The target is an ABM domain-containing protein with the sequence: MAFYSWIFNRLLYSWSIMMEIRIVASVQAKPEFINDVAAAVRQVVAPSRQEAGNLQYELHEELNKTGSFVFFERWKSQEAINEHEQTAHFRALVAQLEGKIDGMDIKLLQTIA

The starting design is a 91-residue minibinder with the sequence: DEEDKGLTKEEKEKRYDRKLFLLPLKELLEILKAMVKHGVVSKEKAEEVKKEFLEEFEENKNKSREEMMKVTKKQMEMLLSFAIEAEKKNQ

Structure prediction before any mutation:
Amino acid sequence: MAFYSWIFNRLLYSWSIMMEIRIVASVQAKPEFINDVAAAVRQVVAPSRQEAGNLQYELHEELNKTGSFVFFERWKSQEAINEHEQTAHFRALVAQLEGKIDGMDIKLLQTIA
Amino acid sequence: DEEDKGLTKEEKEKRYDRKLFLLPLKELLEILKAMVKHGVVSKEKAEEVKKEFLEEFEENKNKSREEMMKVTKKQMEMLLSFAIEAEKKNQ
């Protein structure tokens, strides 16, 4: 009983560690800093796409909401995301956004259907 | 990273993929060991399966992520089948 449950859980773990992770991240610029934030979020895209763990990195403007930027990202693993957060281009983005945004929302997602 | 020095983007991505897919292979081999210890499969059968898994990894390690995932999925299904068969014998 316990051993077969252990097998099943280990198989699930084995599958999970190679499953890609999707991110939807939203950034709302303060009105007076919209151009600064737009420049910052645009500059992070190309170097993020060059990371070996990145599968997709897209930047969007939200329709009918001025200064709202949305990233759609796909990463090969959680480790790939951890590595991304240590890059110079990610750290520069964080520094450039400091004091210039009203909010940020980040959802880490796995596809289930 | 010193390991990435001089590699193209594609070479870096393939090396990353090989590293990533070694993790589930390692887990599957540990499960196989435990199956021998608990009598789910014989030691001889487990050595045959281990050799097959290692050969399949080597044959596919430079292929697409989709193809490498298919290999891992097949290996997982084989181990699952061993557990199912052993459980049926206990009924």

The site combines a largely hydrophobic, mostly helical stretch of the target, from Phe3 to Met18, with a more polar patch where the target's loop residues Ala52, Gly53, Lys76 and Ser77 adjoin a helix bearing Glu79, Ala80 and Glu83. The binder engages it mainly through helices 1 and 3. Below, residues belong to the binder unless marked as the target's. All structures and effects described here are computed, not measured.

The first mutant has glutamate in place of Tyr16 and lysine in place of Pro24, both in helix 1. Tyr16 rests against target Ala52, Gly53, Lys76 and Ala80 and hydrogen-bonds to target Glu83 and the Ala80 backbone, while Pro24 meets target Ser14, Ile17 and Met18. With the starting design as the baseline, the pair sharply lowers predicted affinity. No reliable complex emerges, possibly because both changes put charge into packed positions.

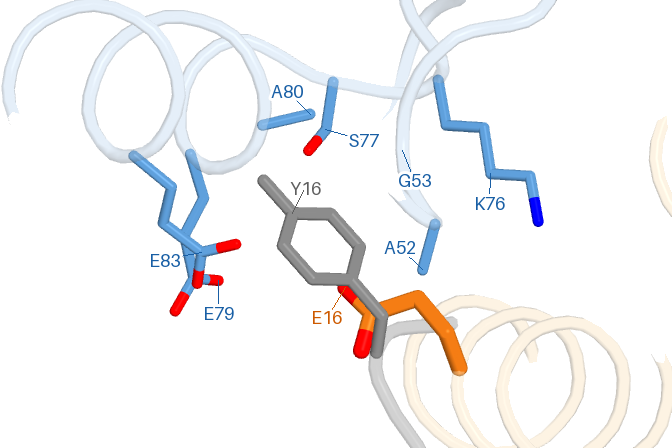
Glutamate in place of Tyr16 near target Ala52, Lys76 and Glu83, with the old side chain gray, the new one orange and target residues blue. In every panel, a dashed line is a polar contact in that particular model; the text goes by what most predictions agree on, which may be fewer bonds.

The next mutant has histidine in place of Asp17, which forms a salt bridge from helix 1 to target Lys76. The takeaway is that predicted binding deteriorates greatly. Histidine still hydrogen-bonds to that lysine and Arg65 gains backbone hydrogen bonds, but Tyr16 loses its bond to target Glu83. A mostly neutral ring probably cannot replace the charge pairing.

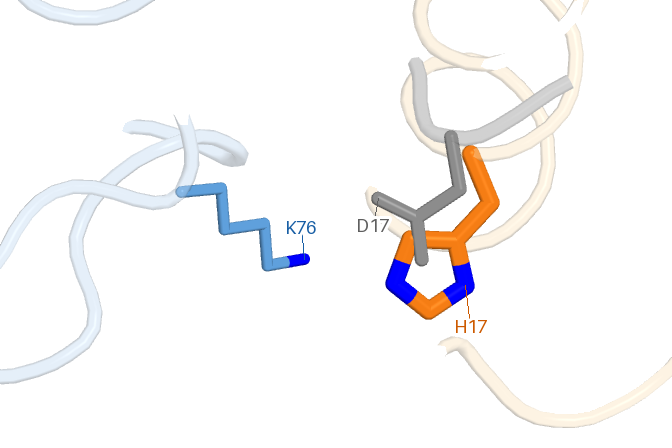
Histidine in place of Asp17, beside target Lys76.

Valine in place of Tyr16 and histidine in place of Pro24 come with leucine in place of Glu27, a helix 1 residue that pairs with target Arg10 and touches target Tyr13. Our model estimates that binding is greatly diminished. Val16 reaches only target Ala52 and Leu27 forfeits the salt bridge, losses that seem to outweigh a hydrogen bond from His24 to target Ser14.

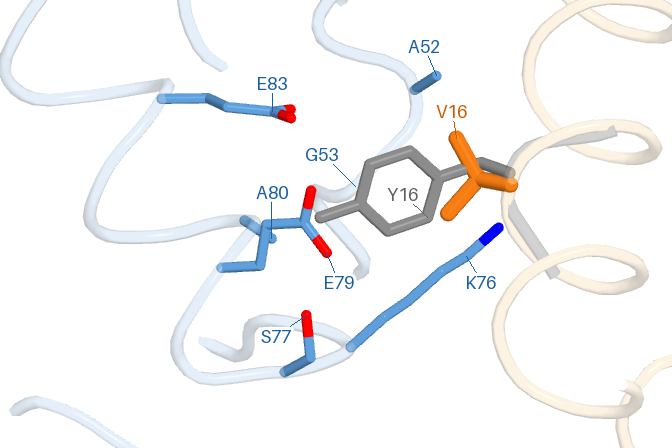
Valine in place of Tyr16, with target Ala52, Gly53, Lys76 and Ala80.

Another mutant combines isoleucine in place of Asp17, glutamine in place of Leu23 and glutamate in place of Met76. Leu23 grazes target Ile17, whereas Met76, in helix 3, lies against target Leu11 and Trp15. Relative to the starting design, predicted affinity falls steeply. The binder cannot be placed with confidence. Removing the Asp17 salt bridge and pressing a carboxylate against hydrophobic residues are both plausible causes.

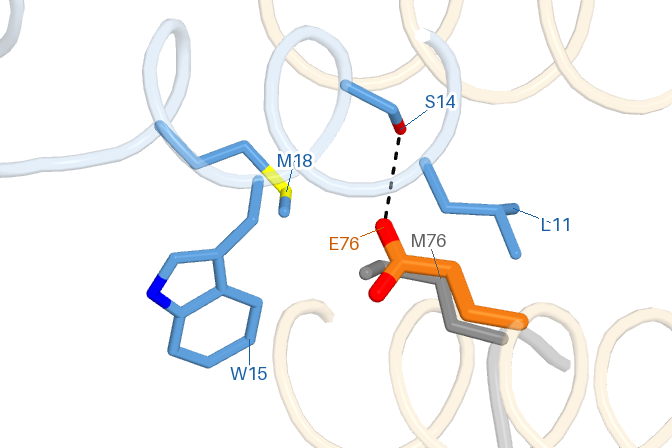
Glutamate in place of Met76, with target Leu11, Ser14, Trp15 and Met18.

Phenylalanine in place of Leu20 enlarges a helix 1 residue that only brushes target Ile17, Met18, Lys76 and Ser77. The upshot is that modelled binding deteriorates. The ring makes closer contact with target Ile17, Met18 and Ser77, but Tyr16 loses its backbone hydrogen bond and Met69 leaves target Trp15. The extra bulk may unsettle neighbouring contacts.

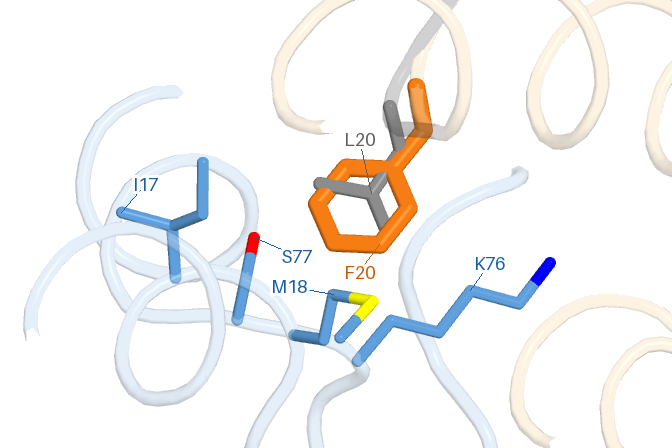
Phenylalanine in place of Leu20, among target Ile17, Met18, Lys76 and Ser77.

Next come leucine in place of Asp17, arginine in place of Glu30 and glycine in place of Arg65. Asp17 pairs with target Lys76, Glu30 skims target Arg10, and Arg65, in helix 3, leans on target Leu55 and Lys76. The model estimates a large loss of binding. No dependable arrangement is found, perhaps reflecting the missing salt bridge, repulsion between arginines or a helix loosened by glycine.

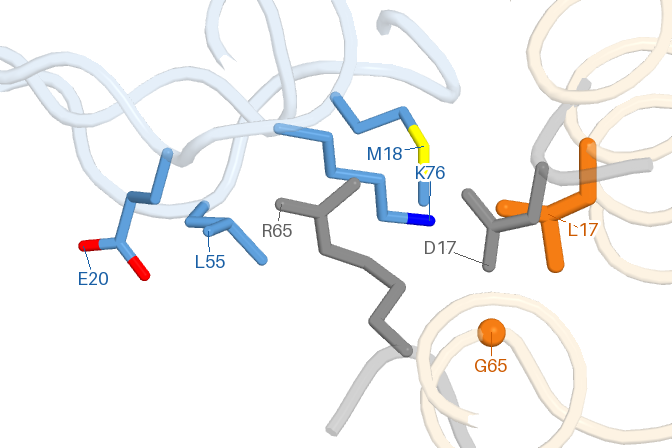
Glycine in place of Arg65 and leucine in place of Asp17, with target Met18, Leu55 and Lys76.

Glutamine in place of Leu23, the helix 1 residue that grazes target Ile17, is now tested alone. With the starting design as the baseline, it raises predicted affinity. Gln23 hydrogen-bonds to target Glu79, although Tyr16 gives up its backbone bond. An amide likely suits this polar edge better than a loosely engaged leucine. The change is carried forward.

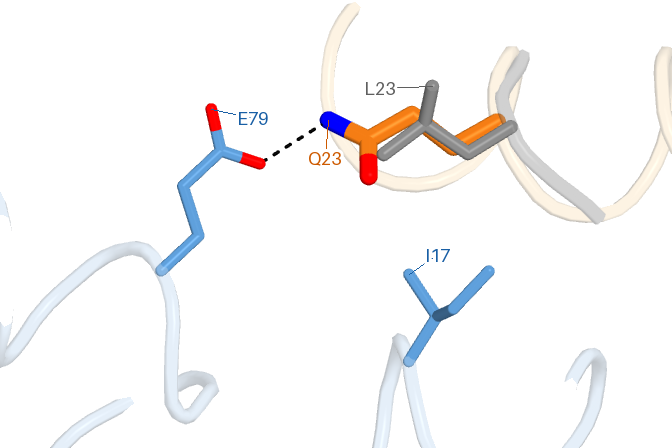
Glutamine in place of Leu23, with target Ile17 and Glu79.

The following mutant adds tyrosine in place of Phe21, lysine in place of Glu59 and valine in place of Ala83. Phe21 touches target Met18, Ala83 touches target Ile7, and Glu59, in helix 2, has no lasting target contact. The takeaway is weaker predicted binding than for the best design so far. Tyr21 keeps its partner, while Val83 gains target Tyr4 as Ala86 loses it. Valine may crowd helix 3, but its effect is not isolated.

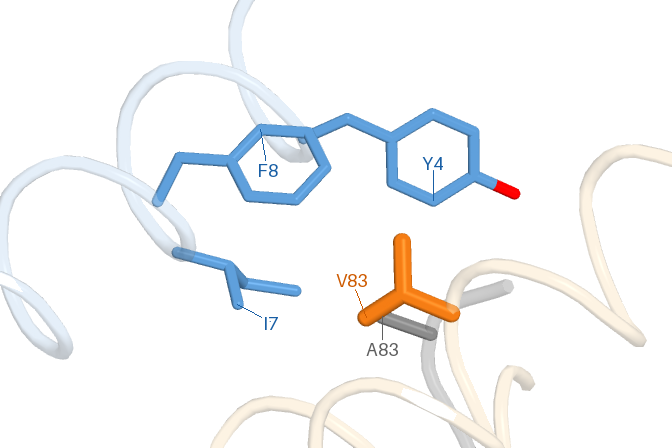
Valine in place of Ala83, with target Tyr4, Ile7 and Phe8.

Phenylalanine in place of Tyr16 removes the hydroxyl at a residue bonded to target Glu83, and alanine in place of Leu80 shortens a helix 3 contact with target Leu11. Our model estimates that together they boost binding. Phe16 covers target Ala52, Gly53, Lys76 and Ala80, the new alanine makes only glancing contact, and Lys19 gains a salt bridge to target Glu79. The ring thus appears to matter more than its hydroxyl. Neither change can be credited alone, and both join Gln23 in the best design so far.

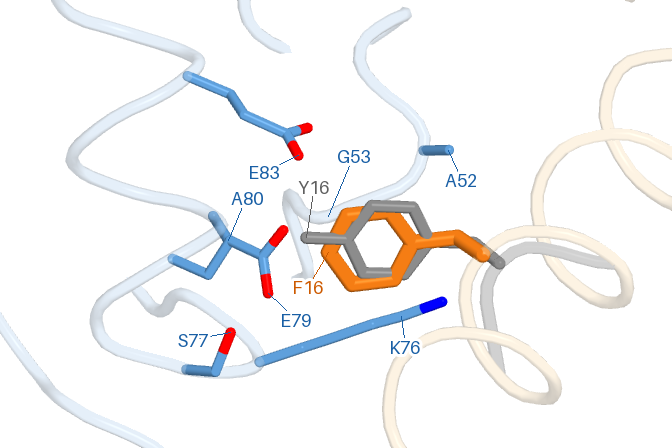
Phenylalanine in place of Tyr16, with target Ala52, Gly53, Lys76 and Glu83.

Tyrosine in place of Lys12 and phenylalanine in place of Leu79 put rings at positions that lightly brush target Ala52 and Leu11, respectively. Against the best design so far, the pair lowers predicted affinity. Each ring settles against its neighbour and Met76 gains target Ser14, so the contacts do not explain the decline.

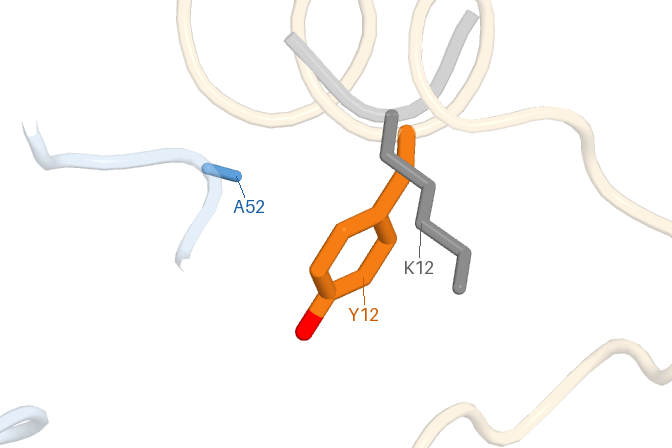
Tyrosine in place of Lys12, beside target Ala52.

Isoleucine in place of Phe21 alters a helix 1 contact with target Met18. In short, predicted binding holds about steady. Isoleucine keeps the contact, and Met69 shifts from target Trp15 to target Met18, suggesting that a ring is dispensable here. Phe21 is retained.

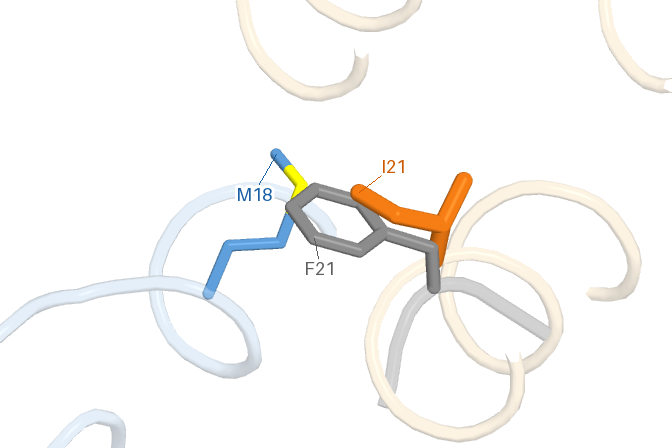
Isoleucine in place of Phe21, beside target Met18.

The next mutant has aspartate in place of Glu13, leucine in place of His38 and tryptophan in place of Met69. The original residues touch target Ala52, Phe3 and Trp15, respectively. The model estimates much weaker binding. Trp69 spans target Trp15 and Met18, but Asp13 scarcely reaches the target, Ala34 and Val40 lose target Phe3, and Arg65 approaches the like-charged target Lys76. The changes may together shift how the binder sits.

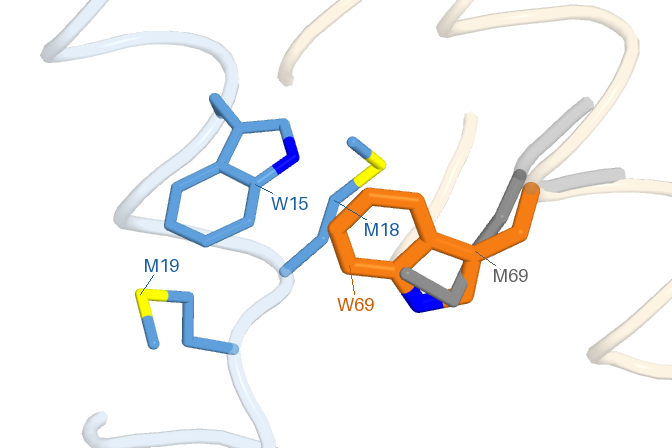
Tryptophan in place of Met69, with target Trp15, Met18 and Met19.

Serine in place of Glu27, the salt-bridge partner of target Arg10, is paired with tyrosine in place of Lys73, which lies along target Trp15. Predicted affinity stays near that of the best design so far. Ser27 hydrogen-bonds to target Arg10 and Ser14, perhaps offsetting the lost charge pairing, and Tyr73 maintains the tryptophan contact. Neither change is kept.

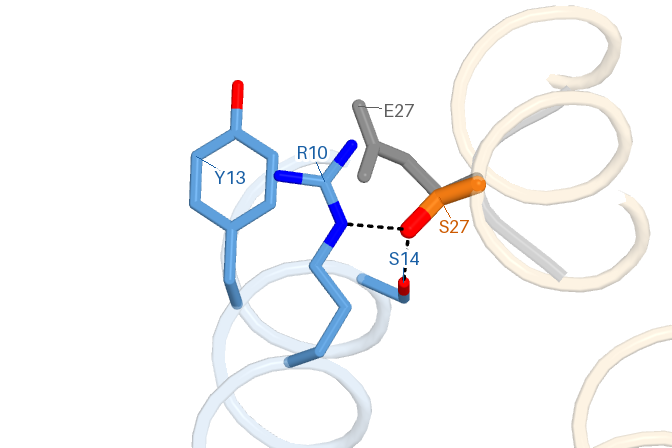
Serine in place of Glu27, with target Arg10, Tyr13 and Ser14.

Valine in place of Pro24 changes a residue that now touches target Ser14 and Ile17. The takeaway is that computed binding holds roughly steady. Valine meets target Ile17 and Met18 while Thr72 loses the latter, which may amount to an even trade. Pro24 stays in the best design so far.

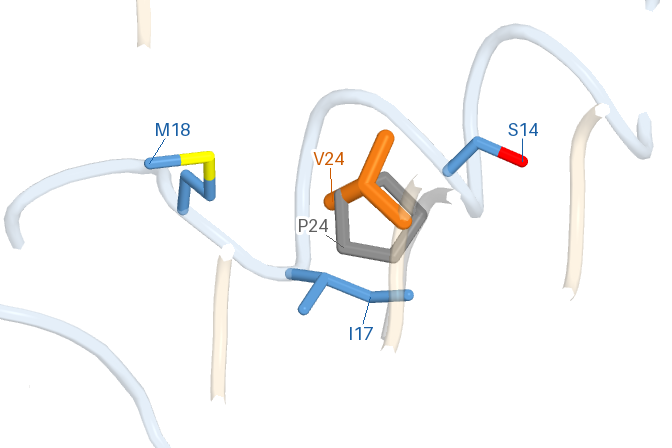
Valine in place of Pro24, with target Ser14, Ile17 and Met18.

Valine in place of Phe16, asparagine in place of Lys19 and isoleucine in place of Pro24 alter the ring on the polar patch, the bridge to target Glu79 and a contact with target Ile17. Our model estimates that binding drops sharply. Ile24 meets target Ile17 and Met18, but Val16 retains only target Ala52, Asn19 has no steady partner, and Gln23 loses its hydrogen bond. A reduced hold on the polar patch is the likely cause.

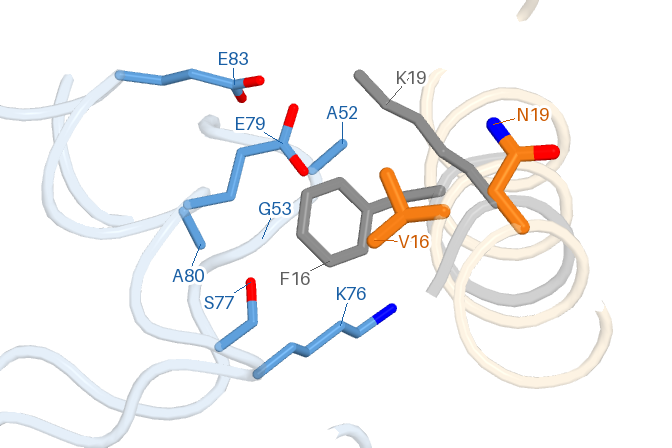
Valine in place of Phe16 and asparagine in place of Lys19, with target Ala52, Lys76, Glu79 and Glu83.

A further mutant has aspartate in place of Leu20, valine in place of Pro24 and methionine in place of Glu87. Leu20 skims target Ile17, Lys76 and Ser77, Pro24 touches target Ser14 and Ile17, and Glu87, in helix 3, rests on target Tyr4. With the best design so far as the baseline, the combination raises predicted affinity. Asp20 hydrogen-bonds to target Ser77, Val24 meets target Ile17 and Met18, and Met87 covers target Tyr4 and Phe8, although Gln23 loses its bond to target Glu79. Since valine alone made little difference, the gain plausibly involves better-matched chemistry at position 20, position 87 or both. All three changes are kept.

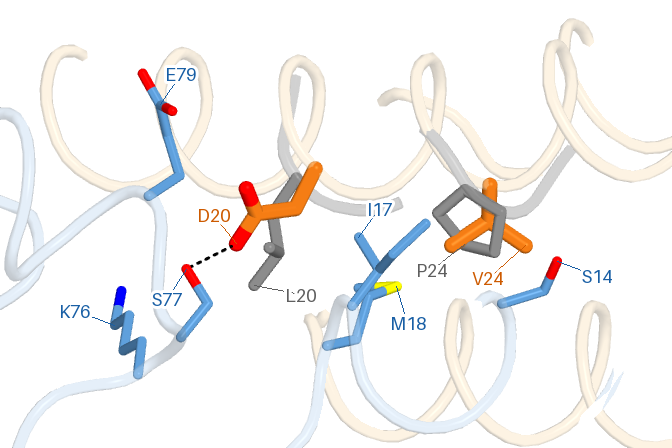
Aspartate in place of Leu20 and valine in place of Pro24, with target Ile17, Met18 and Ser77.

This mutant is the best overall, with a confidently modelled interface and far better predicted binding than the starting design. It carries Phe16, Asp20, Gln23, Val24, Ala80 and Met87, and its sequence is: DEEDKGLTKEEKEKRFDRKDFLQVLKELLEILKAMVKHGVVSKEKAEEVKKEFLEEFEENKNKSREEMMKVTKKQMEMLASFAIEAMKKNQ

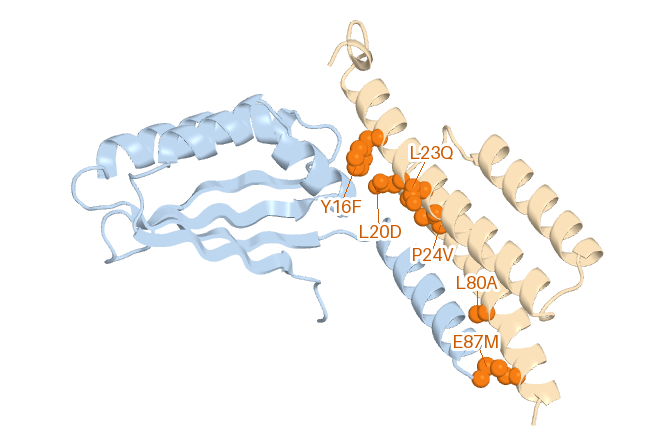
The whole final complex, with the target pale blue, the binder pale orange and side chains that differ from the start as orange spheres.

At the target's polar patch, the predictions favor an aromatic ring at binder position 16 and aspartate at 17, paired with target Lys76. Polar residues suit the surroundings: lysine at 19 for target Glu79 and Glu83, aspartate at 20 for target Ser77, and glutamine at 23, the only change shown to help by itself.

Along the target's hydrophobic stretch, the favored design presents mostly nonpolar side chains, including Ile31, Met35, Met69, Met76, Ala83 and Met87, though none of these was tested alone. Position 21 accepts phenylalanine or isoleucine, 24 accepts proline or valine, and 27 appears to need a polar partner for target Arg10. The predictions argue against phenylalanine at 20 and against replacing Asp17. Less certainly, because the changes came in groups, they disfavor losing the ring at 16, placing charge at 24 or 76, and enlarging side chains merely to add contact.